# Reviewing a minibinder for bacterial acyl carrier protein

The target is a bacterial acyl carrier protein.

Target sequence: MSDQEILDKLRTILHDTFEIEVTRVTPEAQLFADLDLDSIDAVDLAIQLQKLTGKRIQPQDFKDIRSVADVISAVHRLMAV

Starting binder: PSPAEERERIERAVIEALRENRERLRRLGAPGRAALADEILERVMGPRPTPSEQELREIVLRLIAQ

Co-folded model of the target and the binder:
């Protein structure tokens, strides 16, 4: 799955679940500072990523995630295994 | 129900319970958020969570305490 395919799917999740306009979702966008997500939203997003990848998410997978690009990288790591 | 359907049900219940407590969580520092989240998780999962539920619990506590 390419970075663009992951970004497109992430835009769909963020729009459908959190009502975030797709144009706001760029790789550089900060999840909390730019997209106005809070820690509860982060939990919900982690659950949605499990559904997207079909993989179990570990706590360490989210240790350093701050931007959309960080999420894309995490999805790549989950899909590689 | 299947294990996957039961897991999805629990996930939704956890998110809903956390959202019902959003303002309480927002007012607390990290130790307080962890304690409240742990209380919420015990209410949803019961006193003996399955290994799958325990994994979800760890993810929630990690993200809420940040």
């Amino acid at each position: 799955m390419s970075d663009q395919e992951i970004l497109d799917k992430l835009r769909t999740i963020l729009h459908d679940t959190f009502e975030i306009e797709v144009t706001r979702v760029t790789p550089e966008a900060q999840l909390f500072a730019d997209l106005d997500l809070d820690s509860i939203d982060a939990v919900d997003l982690a659950i949605q990523l499990q559904k997207l990848t079909g993989k179990r998410i570990q706590p360490q997978d989210f240790k350093d995630i701050r931007s959309v690009a960080d999420v894309i990288s995490a999805v790549h790591r989950l899909m590689a295994v | 129900p299947s294990p996957a359907e039961e897991r999805e049900r629990i996930e939704r219940a956890v998110i809903e319970a956390l959202r019902e407590n959003r303002e309480r969580l927002r007012r607390l520092g990290a130790p307080g958020r962890a304690a409240l989240a742990d209380e919420i998780l015990e209410r949803v999962m019961g006193p003996r969570p399955t290994p799958s539920e325990q994994e979800l619990r760890e993810i929630v506590l990690r993200l809420i305490a940040q």

All structures and binding outcomes described here are computer predictions, not measurements.

## 1. E11Y+I64Q+Q66Y

Computed binding goes down sharply when E11Y+I64Q+Q66Y is applied to the starting binder, which serves as the template until a design outperforms it. In the template, E11 lies against target I47, I64 covers target S39, I40 and V43, and Q66 has no stable partner. The new design cannot be placed reliably on the target. A polar glutamine may suit the greasy I40/V43 surface poorly, though either tyrosine could also contribute.

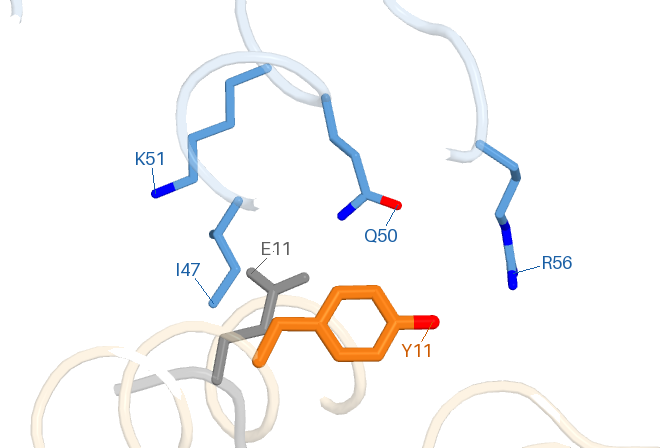
E11Y overlaid on the template's pose near target I47, Q50, K51 and R56, with the old side chain gray, the new one orange and the target blue. Here and below, any dashes link polar atoms that lie close in one sampled model; a bond that most other predictions lack is treated as absent in the text.

## 2. E8W+L25Q

E8W+L25Q takes computed binding far down. Both sites are on binder helix 1, where E8 forms a salt bridge with target K51 and L25 rests on target I40. Tryptophan removes the charge and glutamine makes a hydrophobic contact polar, but without a dependable pose, either explanation is tentative.

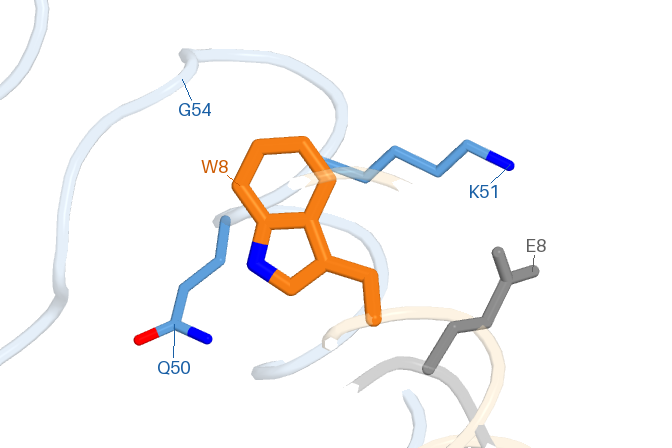
E8W beside target Q50, K51 and G54.

## 3. R7G+I15N+L63A

With R7G+I15N+L63A, computed binding goes down. Glycine removes a positive charge close to target R56, but binder N15 only grazes target V43, D44 and I47, where isoleucine packs. Alanine likewise loses most of L63's hold on target A42, V43 and F62. Elsewhere, binder E8 loses its salt bridge, while R19 reaches target I40 and Q66 hydrogen-bonds to the target backbone. The lost packing plausibly outweighs these gains.

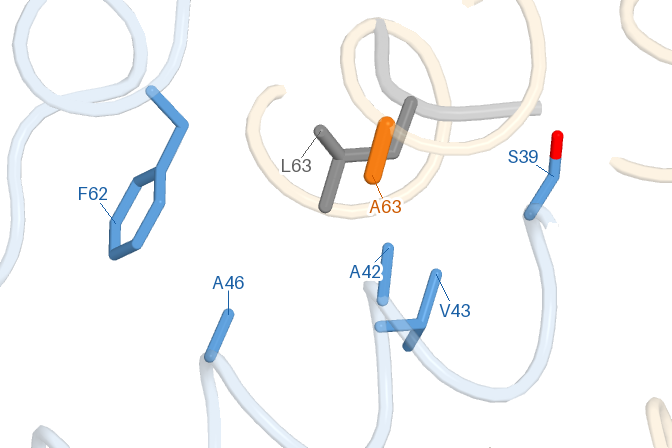
L63A among target S39, A42, V43, A46 and F62.

## 4. R7E+I15L

Computed binding goes up with R7E+I15L, and this design becomes the template. Reversing the charge at binder position 7 turns a likely repulsion from target R56 into a salt bridge. L15 keeps isoleucine's contacts with target V43, D44 and I47. The gain comes despite lost bridges from binder E8 to target K51 and binder R19 to target D41. Charge pairing is the more visible explanation, although leucine's shape may also help.

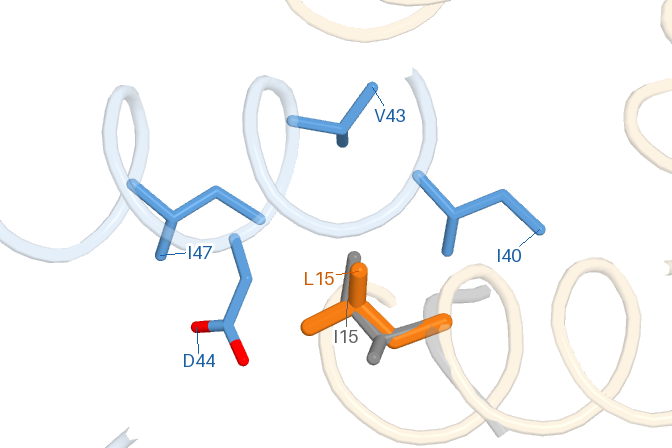
I15L beside target I40, V43, D44 and I47.

## 5. E11Q+P31A+R62F

E11Q+P31A+R62F sends computed binding steeply down. In the template, E11 contacts target I47, P31 on helix 2 has no steady contact, and R62 on helix 3 just brushes target P59 and K63. No trustworthy pose emerges, and these modest contacts do not explain so large a loss.

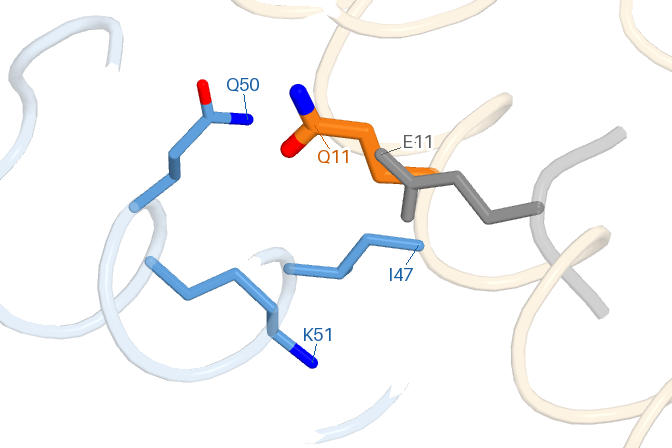
E11Q near target I47, Q50 and K51.

## 6. E11K+L18Y+R26Y

For E11K+L18Y+R26Y, computed binding is far down, and the binder's placement is uncertain. The template's E11 and L18 lie against target I47 and I40 respectively, while R26 skims target D38. Lysine brings positive charge near target K51, Y18 may crowd target I40, and Y26 gives up a charge suited to aspartate. Their effects cannot be separated.

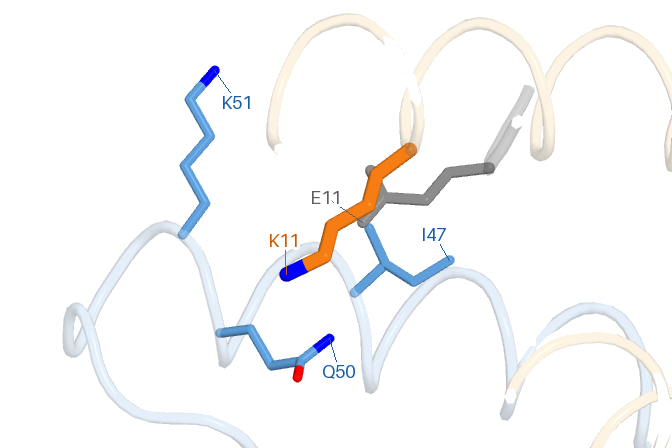
E11K near target I47, Q50 and K51.

## 7. R19P

R19P alone drives computed binding sharply down. It removes the arginine that forms a salt bridge with target D44, and no reliable complex is predicted. Proline also lacks the backbone hydrogen that helical bonding needs, so distortion of binder helix 1 may matter as much as the missing charge.

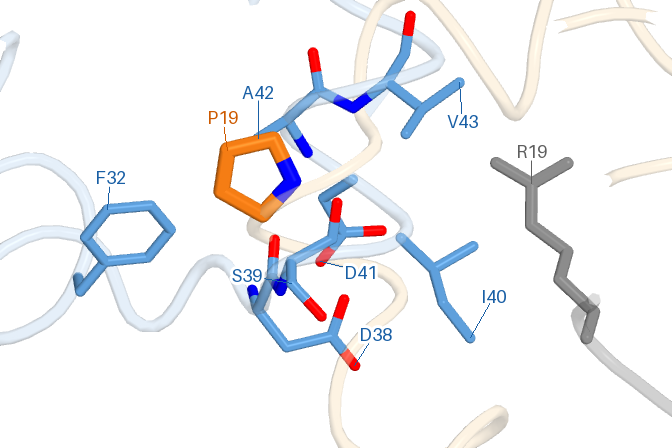
R19P overlaid on the template's pose near target D38, S39, I40 and D41.

## 8. S52I+L63P

Computed binding goes down with S52I+L63P. Binder position 52 makes only glancing contact with target R56, before and after. P63 keeps target V43 and gains a backbone hydrogen bond to target S39, but loses leucine's packing against A42 and F62. Binder I59 also leaves target I57 and P59, and I64 leaves target V43, suggesting that proline changes how helix 3 sits.

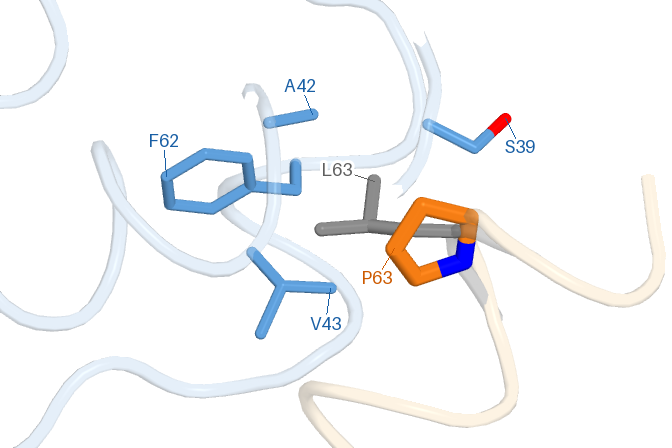
L63P beside target S39, A42, V43 and F62.

## 9. L56M+V60L+I64R

L56M+V60L+I64R brings computed binding a long way down. These sites line the hydrophobic face of binder helix 3: L56 meets target I47, V60 meets target V43, and I64 meets target S39, I40 and V43. Burying arginine there would probably be costly, and the other replacements may fit badly, but there is no credible pose to check.

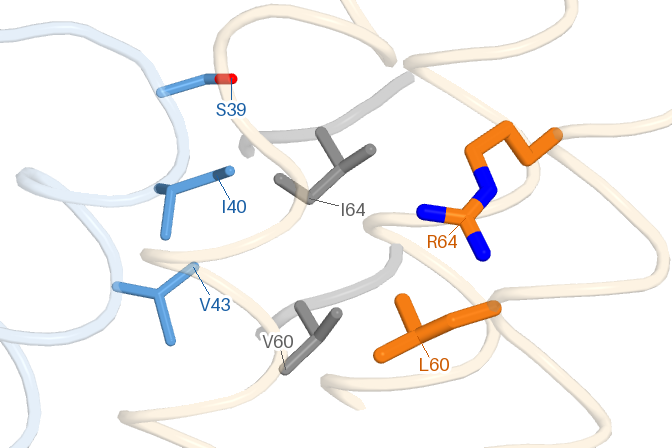
I64R and V60L overlaid on the template's pose near target S39, I40 and V43.

## 10. R62F

On its own, R62F takes computed binding far down, leaving no dependable pose. The template's arginine only brushes target P59 and K63, so its contacts do not explain the result. This mutation could be enough to account for the loss in design 5, which leaves that design's other mutations open.

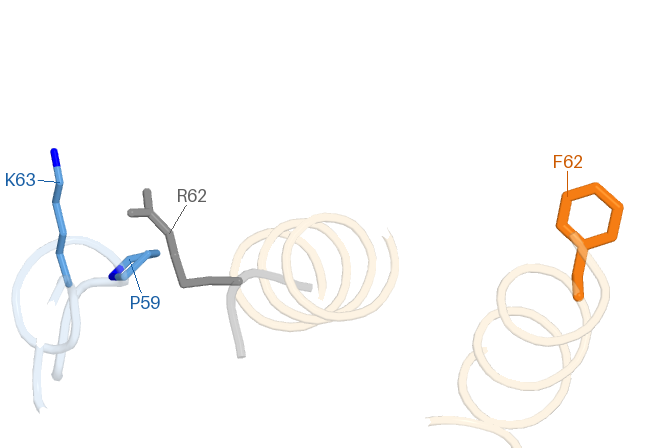
R62F overlaid on the template's pose beside target P59 and K63.

## 11. E6R+E11Q+D38E

E6R+E11Q+D38E moves computed binding up, and all three mutations enter the template. Binder Q11 keeps the contact with target I47 while shedding a charge, which may suit that nonpolar neighbor. Binder positions 6 and 38 have no steady target contact in either form. Elsewhere, binder R26 gains a salt bridge with target D38, and E55 a hydrogen bond with target Q58. No single mutation can take the credit.

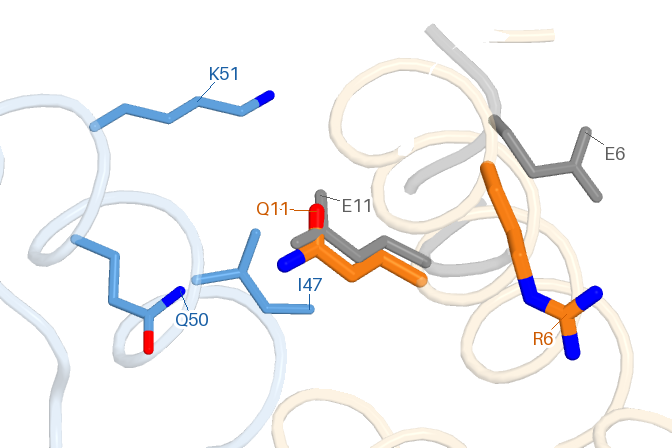
E11Q and E6R, shown with target I47, Q50 and K51.

## 12. R62F

Repeated on the updated template, R62F again sends computed binding sharply down. Here the binder's arginine lies against target P59 and hydrogen-bonds to its backbone, a bond the phenylalanine side chain cannot make. The pose is again unresolved. Since design 10 suffers similarly with no such bond to lose, that bond is at most a partial explanation.

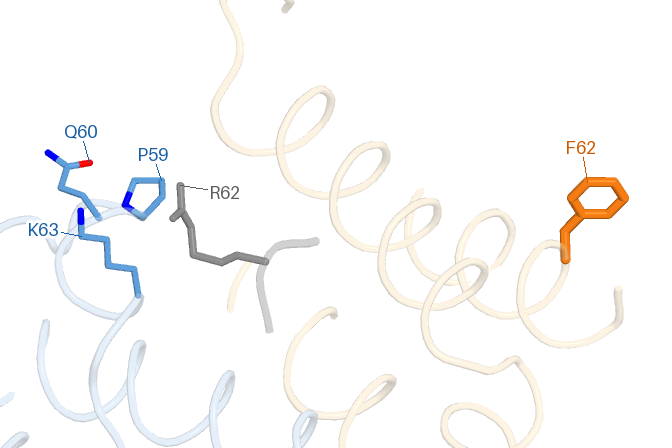
R62F overlaid on the template's pose beside target P59, Q60 and K63.

## 13. V60Q+R62Y+L63G

Computed binding goes far down with V60Q+R62Y+L63G. Binder Q60 still meets target V43, now with a polar side chain, and Y62 trades target P59 for F62 and K63. Glycine loses L63's packing against target A42 and V43, along with its backbone hydrogen bond to S39. Binder E55 and L56 also lose target Q58 and I47 respectively, consistent with a loosening along helix 3.

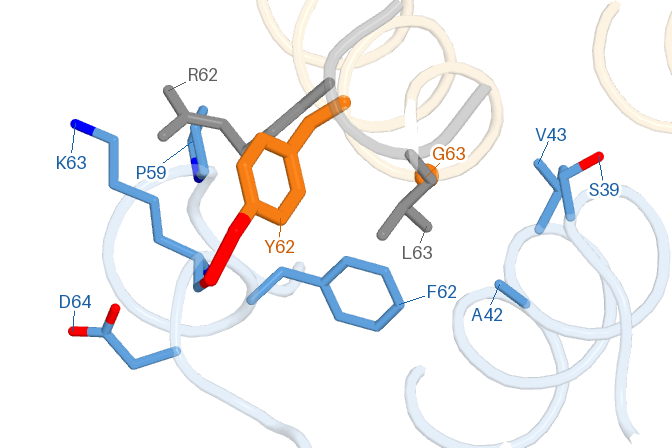
R62Y and L63G near target S39, A42, V43, P59, F62 and K63.

## 14. L15Y+R62W

L15Y+R62W pushes computed binding steeply down. Binder Y15 contacts target I40 and D44 but gives up V43 and I47, while W62 shifts from target P59 to F62 and K63. Binder L18 loses target I40 and R19 loses target D44, although E8 regains its bridge to target K51. The rings may be too bulky to preserve the fit, with neither isolated as the cause.

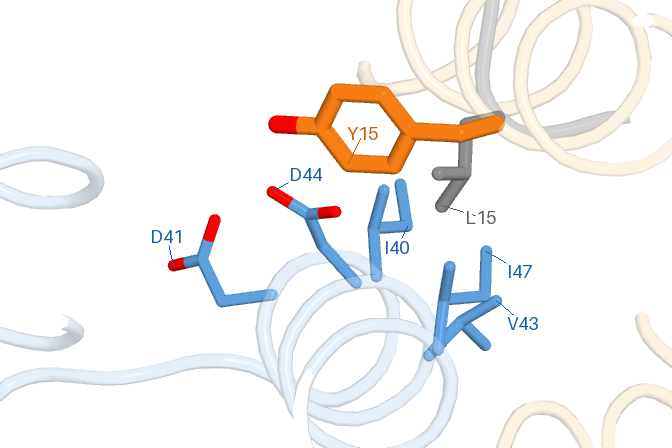
L15Y among target I40, D41, V43, D44 and I47.

## 15. E58A

With E58A, computed binding goes up, and the mutation is carried into the template. Both glutamate and alanine at this helix 3 site rest against target P59, so the contacts alone do not explain the gain. Alanine favors helices and puts an uncharged methyl group beside the proline ring, either of which could help.

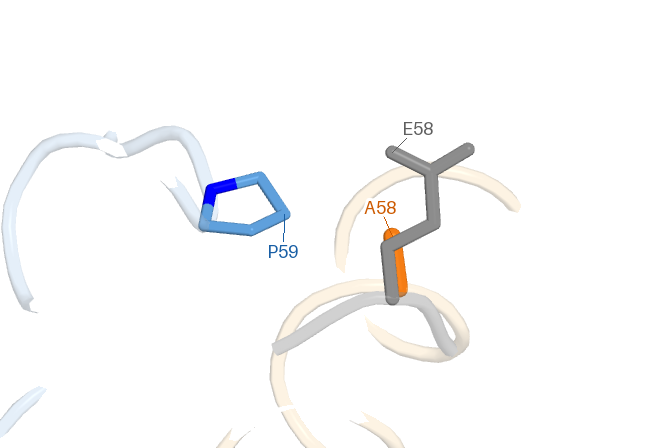
E58A beside target P59.

## 16. E55S+I59F

E55S+I59F leaves computed binding far down. Binder S55 still touches target R56 but cannot form glutamate's salt bridge. F59 retains isoleucine's contacts with target I57 and P59 and adds A46 and F62. Wider contact evidently guarantees nothing: the lost charge pair, crowding by the ring, or both may dominate.

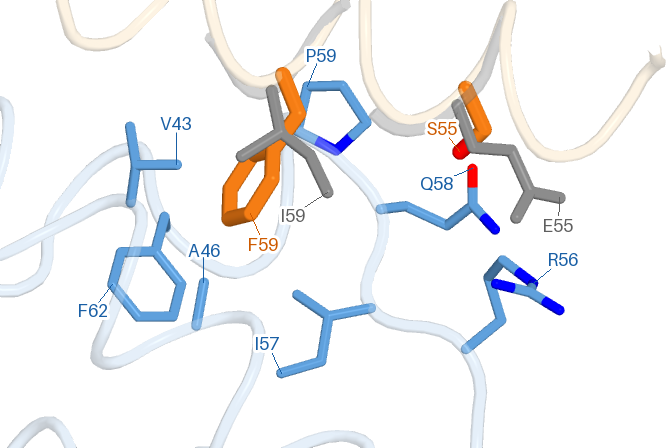
I59F and E55S near target A46, R56, I57, P59 and F62.

## 17. L15I+L56I+L63F

Computed binding goes down heavily with L15I+L56I+L63F. Binder I15 loses target I47, and I56 now scarcely reaches it. F63 extends to target A46 and F62 but loses the backbone hydrogen bond to S39. Binder A58 and I59 both leave target P59, with I59 also exchanging target I57 for V43. Every replacement is hydrophobic, which points to branching and size as the problem.

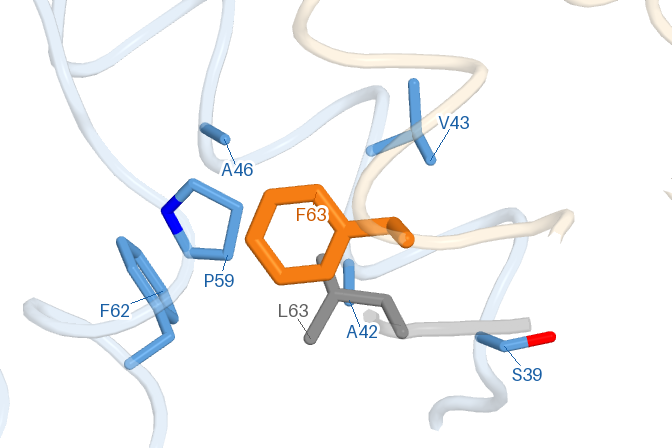
L63F among target S39, A42, V43, A46, P59 and F62.

## 18. L18S+R22A

L18S+R22A takes computed binding sharply down. Binder S18 still contacts target I40, though with less nonpolar surface than leucine offers. A22 loses arginine's salt bridge to target D38 and most of its contact with I40. Binder R19 picks up target I40 and D41, apparently without making up the difference.

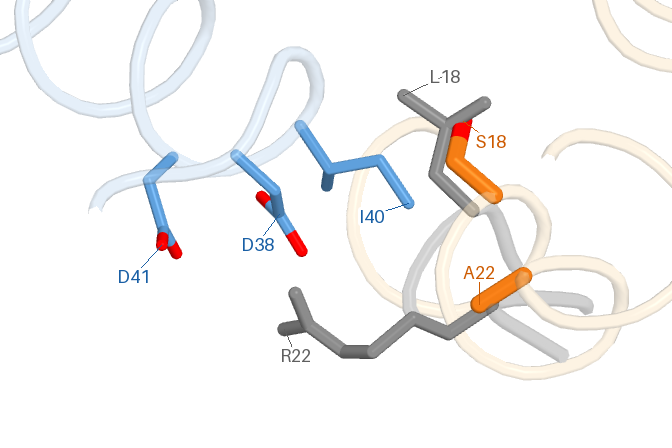
R22A and L18S beside target D38, I40 and D41.

## 19. A58Y+I59M

Computed binding goes down with A58Y+I59M. Despite its size, binder Y58 only skims target P59, where alanine sits closely. M59 contacts target A46 in place of I57 and P59. Both mutations reduce packing around the target's proline, a plausible reason for the decline.

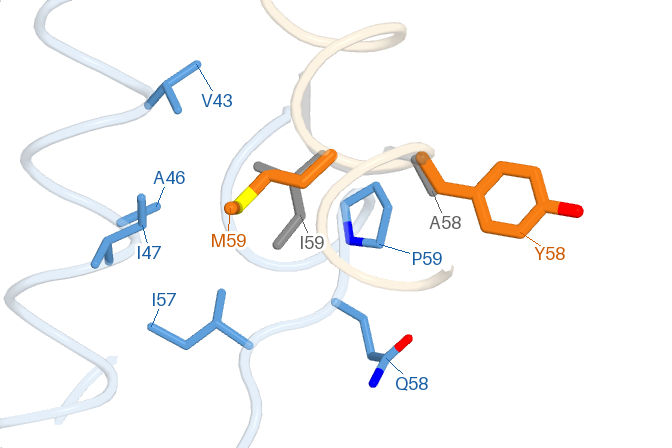
I59M and A58Y near target A46, I57, Q58 and P59.

## The best design and what the target favors

Design 15 is the best overall. It carries E6R+R7E+E11Q+I15L+D38E+E58A, its computed binding is far above that of the starting binder, and its interface is predicted with confidence.

Final binder: PSPAEREERIQRAVLEALRENRERLRRLGAPGRAALAEEILERVMGPRPTPSEQELRAIVLRLIAQ

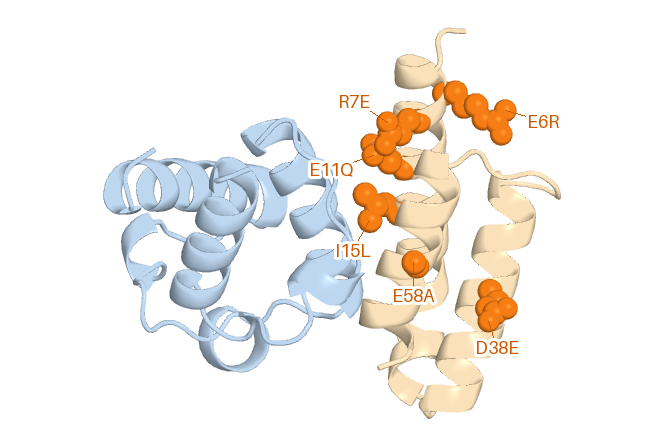
The final complex, with the target pale blue, the binder pale orange and the side chains that differ from the start as orange spheres.

The predictions favor aliphatic side chains from binder helices 1 and 3 covering target I40, V43 and I47. Binder L18, L25 and I64 gather around target I40; L15, V60, L63 and I64 cover target V43; and L15, L56 and neutral Q11 meet target I47. Binder L63 also contacts target A42 and hydrogen-bonds through its backbone to target S39. Around target P59, the preferred binder residues are a small alanine at 58, isoleucine at 59 and arginine at 62.

Complementary charges border this core. Binder E7 and E55 pair with target R56, R19 with target D44, and R22 and R26 with target D38. The bridge from binder E8 to target K51 appears dispensable.

The predictions disfavor proline within the contacting stretches of helix, small or polar replacements for the aliphatic core, and aromatic rings at binder positions 15, 58, 59, 62 and 63. Most of these preferences are inferred from combined mutations. The clearest single-mutation evidence favors alanine over glutamate at 58, arginine over proline at 19, and arginine over phenylalanine at 62, even when that arginine's contacts look minor.